Side-chain substitutions in a nanobody against a Serratia protein

The starting design was a nanobody set against the strands and an adjoining helical patch of an OmpR/PhoB-type domain-containing protein from Serratia. All structures and binding effects were computed, and none was tested by experiment. Numbering is sequential along each chain and follows no antibody scheme.

Target: MGKRTLHGYRIGCDIYVDIRHKCLVYKVSDKDKEASGIKVVHLRKTMMQLLIYILDNAQQHIIQDEDIMLNVWDAQGLCSSRQRLWQVINTLTQKLCAFGIPAHFIVRVRAQGYIVDKEIITLIYGEKM

Starting nanobody: QVQLQESGGGLVQAGGSLKLSCTASGLTSDTLAMGWFRQIARKKREFVASIIIRVGLTNYLDSVKGRFIISRDDAKNTLYLQMNSLKPEDTAVYYCAAYVVSYSRGRFRQNEYWGQGTQVTVSS

Modelled complex:
């Protein structure tokens, strides 16, 4: 097996997060009975960077607030706060729930940070060229 | 510009097999995924199978899982659908689709491209 490049993550069975294109791909459940297919969803830049950071660091026991703010906001020259982080996490959680991911996928640990359900995350590598 | 052309459809007995091909031109590194859809008369087009091009991740409609296999040949720019254990319910026009996305200068764009379709008829 040759060297492989990390291209993205799978969350659960149905959601692929593509790092290069900064989007999520998922199979549409036929809840509406009128359409089925795949959906491509683009998240705002900071929210996408937050999602990727959390997925990449899911093996930590608690992903600390300070580390998230440093790597997702401060390193990009953006103003950060725990309130801003909390707001973006809540919006992200709502979007993921709409795709079938449990609300407890990302869980707040008061005064510290977040725990992620690493058991449903899979790293996805491409085929060698 | 992406162009897709399906082939391989036809008439087959229940329990038989067919292999569909979709020849693509104009694919770029911005091609995120390709897939197969089908349209049964008087119904909406339904998802059958998809593949994420760069990583080979596949997904299937539950009713075809285990019977249909999506694959591709990069050298020939061809997407395949191997259909085994065919049932009369699989009778439909089958369409190839490509999903092209780009993210540049903070702007996200996506386009869907479709072939003309190929008829698959499964007799009892």
């Amino acid at each position: 097996m040759g060297k492989r490049t990390l291209h993205g993550y799978r969350i659960g069975c149905d959601i692929y997060v593509d790092i290069r294109h900064k989007c999520l791909v998922y199979k549409v459940s036929d809840k509406d009975k009128e359409a089925s297919g795949i959906k491509v969803v683009h998240l705002r830049k900071t929210m996408m960077q937050l999602l990727i950071y959390i997925l990449d660091n899911a093996q930590q026991h608690i992903i600390q607030d300070e580390d998230i703010m440093l790597n997702v906001w401060d390193a990009q020259g953006l103003c950060s706060s725990r309130q801003r982080l909390w707001q973006v996490i809540n919006t992200l959680t709502q979007k993921l729930c709409a795709f079938g991911i449990p609300a407890h996928f990302i869980v707040r640990v008061r005064a510290q940070g977040y725990i992620v359900d690493k058991e449903i995350i899979t790293l996805i590598y491409g085929e060698k060229m | 510009q992406v162009q897709l052309q399906e082939s391989g459809g036809g008439l087959v007995q229940a329990g038989g097999s067919l292999k569909l091909s979709c020849t693509a031109s104009g694919l770029t590194s911005d091609t995120l995924a390709m897939g197969w859809f089908r349209q049964i008369a008087r119904k909406k087009r339904e998802f059958v199978a998809s593949i994420i091009i760069r990583v080979g991740l596949t997904n299937y409609l539950d009713s075809v899982k285990g019977r249909f296999i999506i694959s591709r040949d990069d050298a020939k720019n061809t997407l395949y659908l191997q259909m085994n254990s065919l049932k009369p319910e699989d009778t439909a026009v089958y369409y190839c689709a490509a999903y092209v996305v780009s993210y540049s200068r903070g702007r996200f764009r996506q386009n869907e491209y479709w072939g003309q379709g190929t008829q698959v008829t499964v007799s009892s």

In CDR1, Leu32 lay against target Asp18, Val25 and Val40. CDR2 gathered Ile52, Val55 and Leu57 around target Tyr16, while CDR3 reached target His21, Lys22, Cys23 and His42. The nanobody's Ser50, Tyr99 and framework Phe47 converged on target Ile38. Each variant was built from, and compared with, the best design so far, called the incumbent.

The first variant, Phe108Leu, replaced a CDR3 ring that rested on target Cys23 and His42. When it was introduced, predicted binding was greatly weakened. The complex could not be modeled with confidence, so any explanation is tentative, but leucine may have lacked the broad, flat surface needed against the histidine.

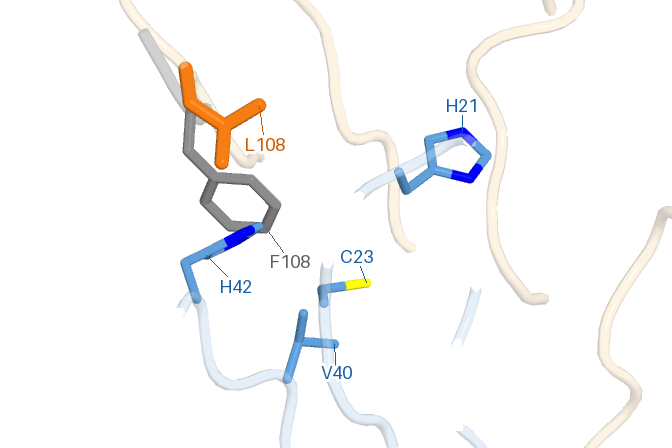
Phe108Leu, with the old side chain in gray, the new one in orange, and target His21, Cys23, Val40 and His42 in blue. These views use one predicted model apiece and draw its polar contacts as dashes; the text counts only contacts that most of the models share.

Ser50Asn + Ile52Pro altered CDR2, where the serine touched target Ile38 and the isoleucine met target Tyr16 and Val25. Computed affinity worsened sharply, and no reliable binding arrangement emerged. Proline restricts the backbone and could have distorted the loop, although its effect could not be separated from that of the asparagine.

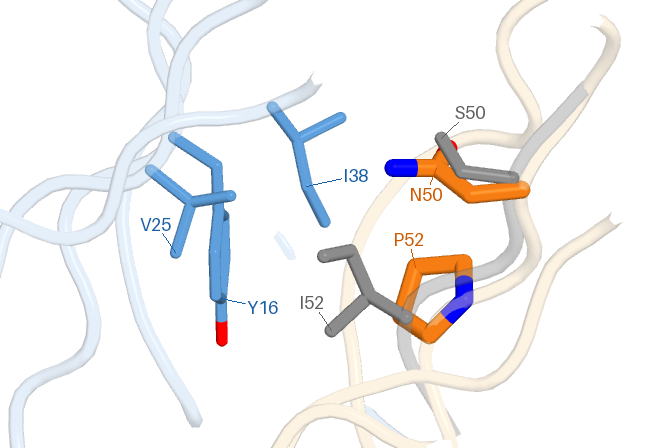
Ser50Asn + Ile52Pro, laid onto the earlier design's pose, with target Tyr16, Val25 and Ile38.

Arg54Asp reversed the charge of a CDR2 residue that sat close to the likewise positive target Arg20. The substitution was predicted to be affinity-enhancing, and this variant became the incumbent. Asp54 formed a salt bridge with target Arg20 and touched target His7, while the nanobody's Ser29 gained a backbone hydrogen bond to the same arginine. Turning repulsion into attraction probably outweighed the cost of approaching the negative target Asp18.

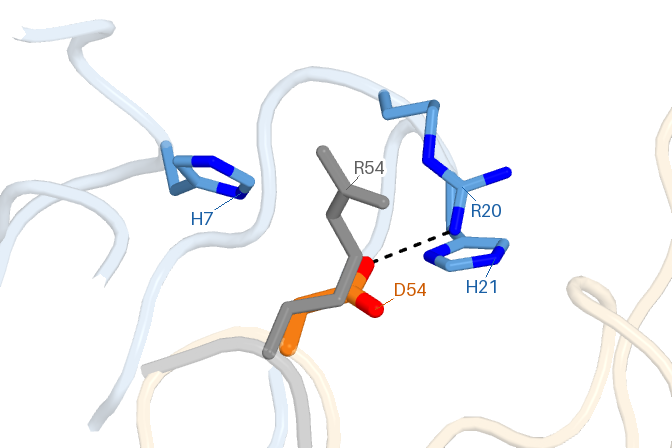
Arg54Asp with target His7, Arg20 and His21.

Ser102Gly removed a CDR3 side chain that had no persistent contact with the target. The substitution enhanced predicted affinity and was carried forward with Asp54. Gly102 also made no lasting contact, but its neighbor Tyr103 gained a hydrogen bond to target His42. Glycine permits backbone angles that other residues disfavor, which may have let the loop position the tyrosine better.

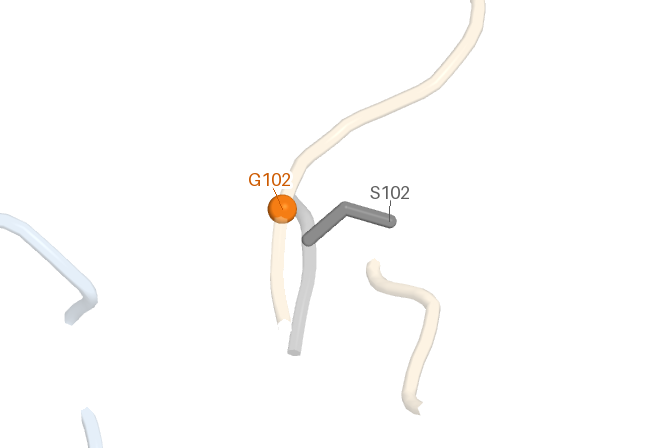
Ser102Gly, with no target residue near enough to be drawn.

Ile52Met + Val101Asn changed the isoleucine lying on target Tyr16 and Val25, together with a CDR3 valine lying on target His21. The variant's modeled affinity decreased steeply. Met52 kept only the Val25 contact, and framework Tyr60 lost its backbone hydrogen bond to target Lys27. Asn101 hydrogen-bonded to target His42 and the His21 backbone. These polar contacts apparently did not repay what was lost, though either substitution could have been responsible.

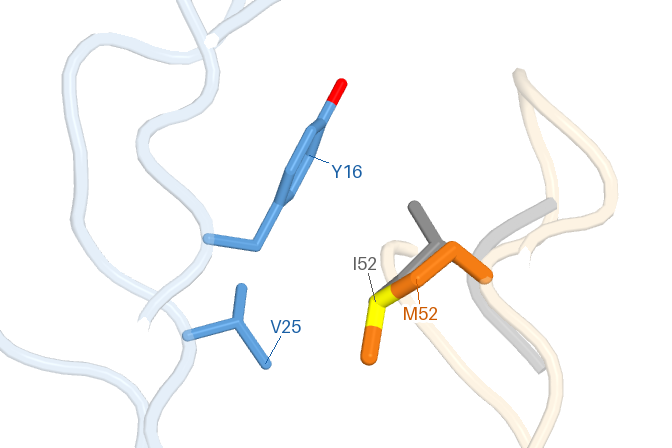
Ile52Met with target Tyr16 and Val25.

Ser50Asp placed a charge where a small, neutral side chain had touched target Ile38. With this change in the incumbent, binding was expected to be much weaker. Asp50 only grazed the isoleucine. A carboxylate is costly to remove from water, and this nonpolar neighbor presumably offered nothing in return.

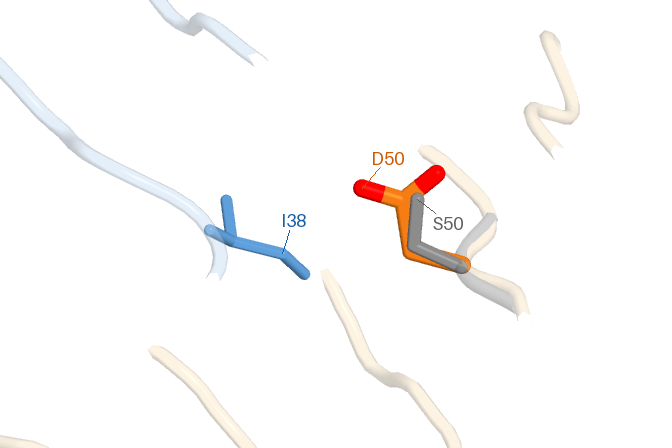
Ser50Asp with target Ile38.

Asp54Glu + Phe108Leu lengthened the acid paired with target Arg20 and replaced the ring resting on target His42. Predicted affinity worsened greatly, and the nanobody's placement was too uncertain for contacts to be assigned. Phe108Leu alone had behaved similarly in the starting design, making it the likelier cause.

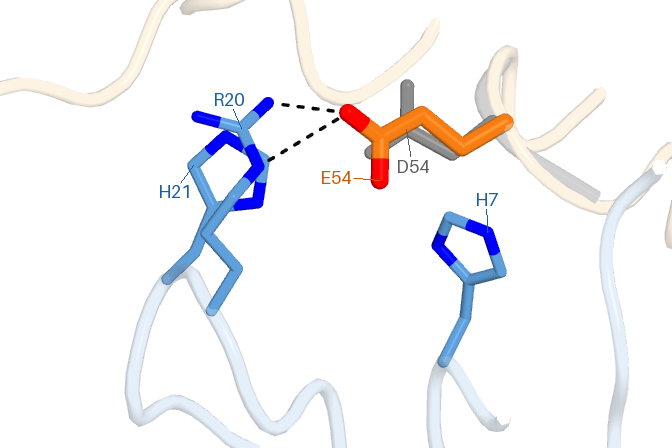
Asp54Glu with target His7, Arg20 and His21.

Ile52Trp put a large aromatic group in place of the isoleucine against target Tyr16 and Val25. It was computed to be affinity-reducing. Trp52 reached target Tyr16, Val17, Asp18 and Ile124 and hydrogen-bonded to Asp18, but it left Val25. The nanobody's Val55 also lost target Tyr16, and its Phe37 lost target Ile38. The bulky ring seems to have made its contacts at the expense of the wider fit.

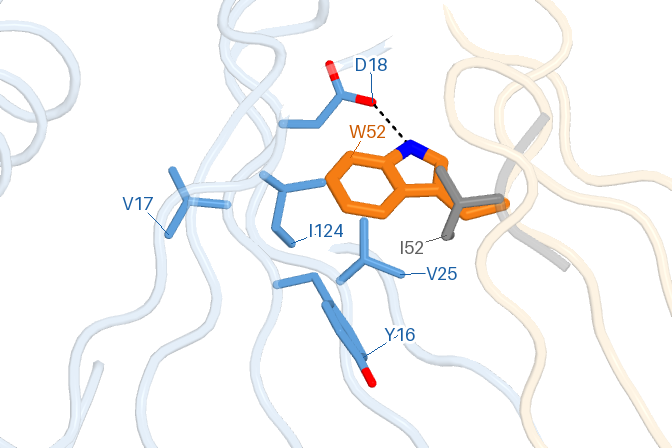
Ile52Trp with target Tyr16, Val17, Asp18, Val25 and Ile124.

Asp30Thr + Ser50Asp changed a CDR1 acid that lightly brushed target Arg20 and His21, along with the serine beside target Ile38. The pair reduced predicted affinity, though less severely than Ser50Asp alone. Thr30 brushed only His21. Asp50 did rest against Ile38 this time, but framework Phe47 shifted from target Lys27 to Val28 and lost its backbone hydrogen bond to target Ser36. A charge beside a hydrophobic residue remained a plausible liability.

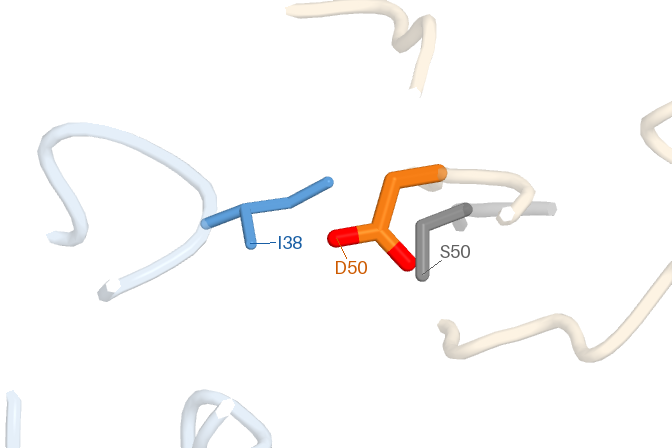
Ser50Asp, as part of the paired variant, with target Ile38.

Leu32Asn + Leu57Val replaced one leucine that now spanned target Asp18, Cys23, Val25 and Val40, and another that touched target Tyr16. The variant's expected affinity fell sharply, and its binding mode could not be established. A polar amide probably suited the largely nonpolar patch poorly, but shortening residue 57 may also have contributed.

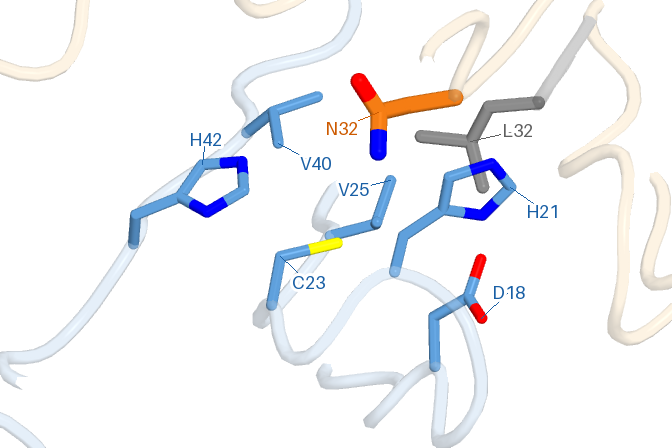
Leu32Asn with target Asp18, His21, Cys23, Val25, Val40 and His42.

Asp54Glu, on its own, added a methylene group to the acid that met target His7 and Arg20. Its introduction left predicted binding essentially unchanged, and the incumbent kept aspartate. Glu54 preserved the salt bridge, added a hydrogen bond to His7 and remained near target Asp18. Charge thus appeared to matter more than length here, further implicating Phe108Leu in the earlier pairing.

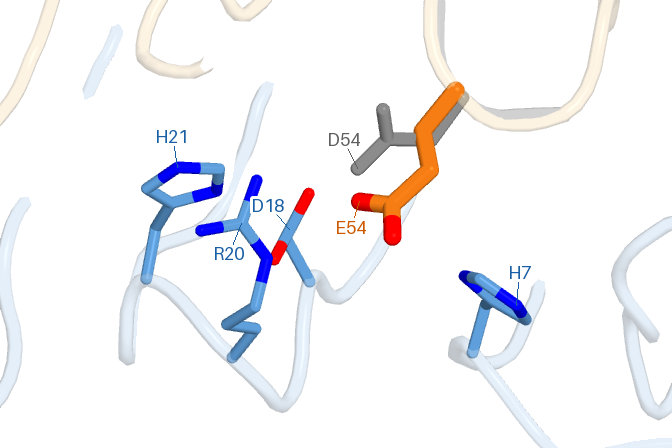
Asp54Glu with target His7, Asp18, Arg20 and His21.

Leu32Ile + Asn111Thr reshaped the leucine on target Asp18, Cys23, Val25 and Val40 and changed a CDR3 residue with no stable target partner. Computed affinity was roughly maintained, and the pair was not adopted. Ile32 kept both valines and exchanged Asp18 and Cys23 for target His21, while Thr111 found no regular contact. The patch seemed to tolerate another hydrophobic side chain of the same size.

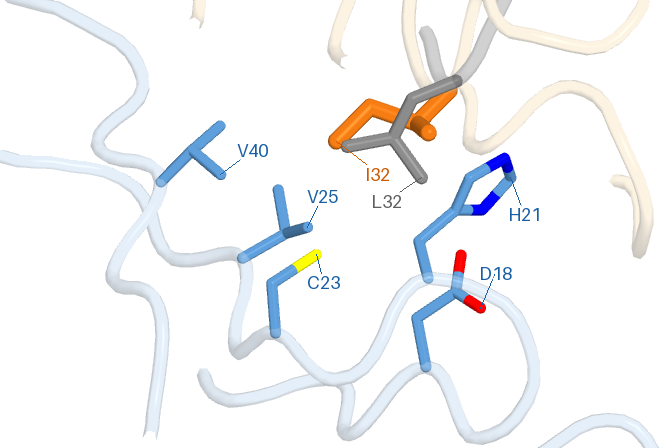
Leu32Ile with target Asp18, His21, Cys23, Val25 and Val40.

Ser29Phe + Val55Thr altered a CDR1 residue with a backbone hydrogen bond to target Arg20, and the valine nestled among target His7, Tyr16 and Ile124. The combination was predicted to be strongly affinity-reducing. Phe29 kept the backbone bond, but Thr55 lost Tyr16, and framework Phe47 lost its bond to target Ser36. Trading a methyl group for a hydroxyl may have spoiled a hydrophobic fit, although the phenylalanine's bulk could also have mattered.

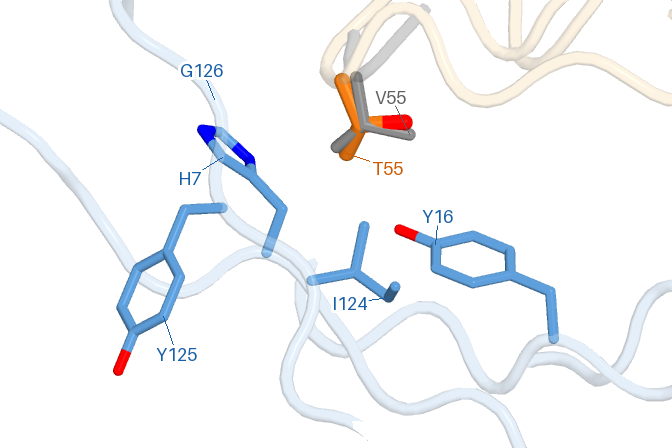
Val55Thr with target His7, Tyr16, Ile124, Tyr125 and Gly126.

Val55Tyr enlarged the same side chain among target His7, Tyr16 and Ile124. The substitution greatly reduced modeled affinity. Tyr55 retained those partners and added hydrogen bonds to Tyr16 and the His7 backbone, yet framework Phe47 lost its contacts with target Ser36 and Ile38. As with tryptophan at position 52, extra bulk in CDR2 may have unseated the framework.

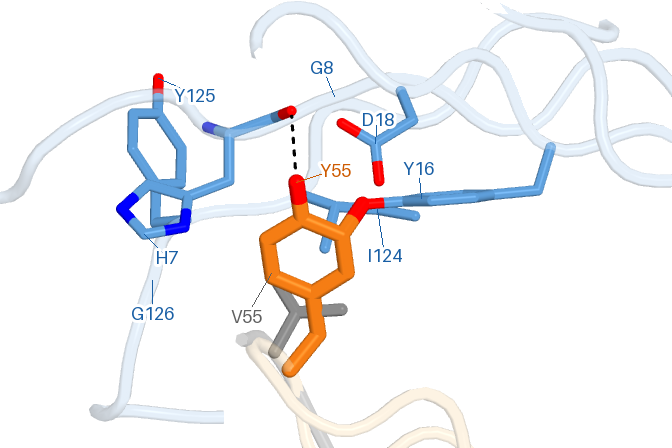
Val55Tyr with target His7, Gly8, Tyr16, Asp18, Ile124, Tyr125 and Gly126.

Ser29Gly + Leu32Ile changed the serine with the backbone bond to target Arg20 and the leucine on target Asp18, Cys23, Val25 and Val40. The variant's predicted affinity increased, and it became the incumbent. Gly29 had no sustained contact, Ile32 lay against target His21 and Val40, and the nanobody's Asp30 now pressed against His21 and hydrogen-bonded to it. The gain came although Asp54 lost target His7 and Tyr60 lost its bond to target Lys27. Because Leu32Ile had appeared in a neutral pair, a glycine-assisted rearrangement of CDR1 is a reasonable inference, but neither substitution was tested alone.

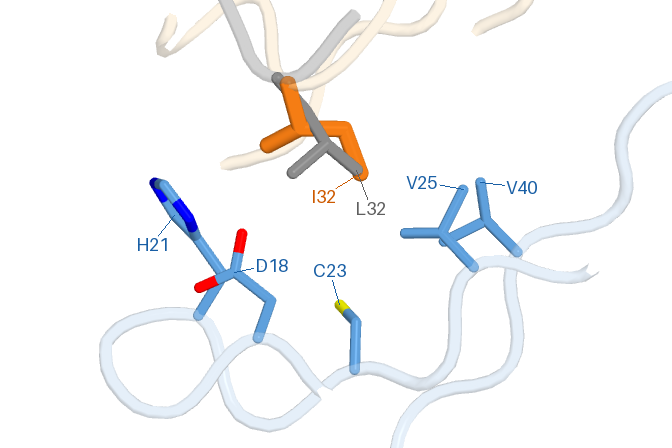
Leu32Ile, as paired with Ser29Gly, with target Asp18, His21, Cys23, Val25 and Val40.

The best design overall carried Ser29Gly + Leu32Ile + Arg54Asp + Ser102Gly. It was predicted to bind far better than the starting nanobody, with moderate confidence in the modeled interface.

Final nanobody: QVQLQESGGGLVQAGGSLKLSCTASGLTGDTIAMGWFRQIARKKREFVASIIIDVGLTNYLDSVKGRFIISRDDAKNTLYLQMNSLKPEDTAVYYCAAYVVGYSRGRFRQNEYWGQGTQVTVSS

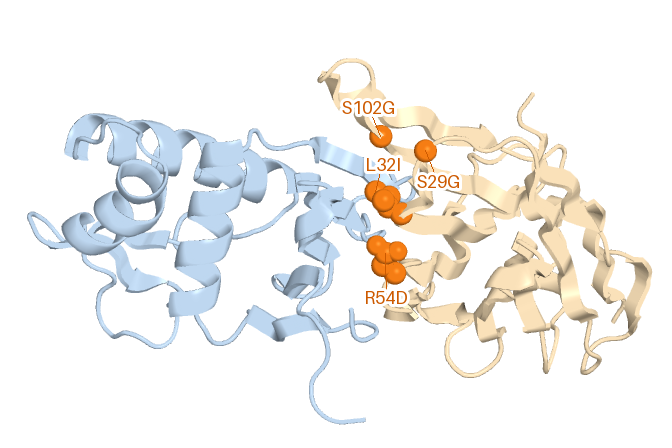
The final complex, with the target in pale blue, the nanobody in pale orange and the side chains that differ from the start as orange spheres.

Taken together, the predictions favored a compact hydrophobic interface with acids facing target Arg20. Either aspartate or glutamate served at nanobody position 54, and the nanobody's Asp30 also formed a salt bridge with that arginine in the final model. The preferred packing placed Ile52, Val55 and Leu57 around target Tyr16, leucine or isoleucine at position 32 against target Val40, and aromatic Phe108 against target Cys23 and His42. Target Ile38 was best met by small, neutral Ser50 alongside Phe37, Phe47 and Tyr99. Glycine was favored at loop position 102, and at 29 together with Ile32, each time next to a residue that gained a hydrogen bond.

The predictions argued against arginine at 54, aspartate at 50, leucine at 108 and large aromatic groups at 52 or 55. Paired substitutions also cast doubt on polar side chains at 32, 55 and 101. New local hydrogen bonds did not improve expected binding when they came with poorer packing across the rest of the interface.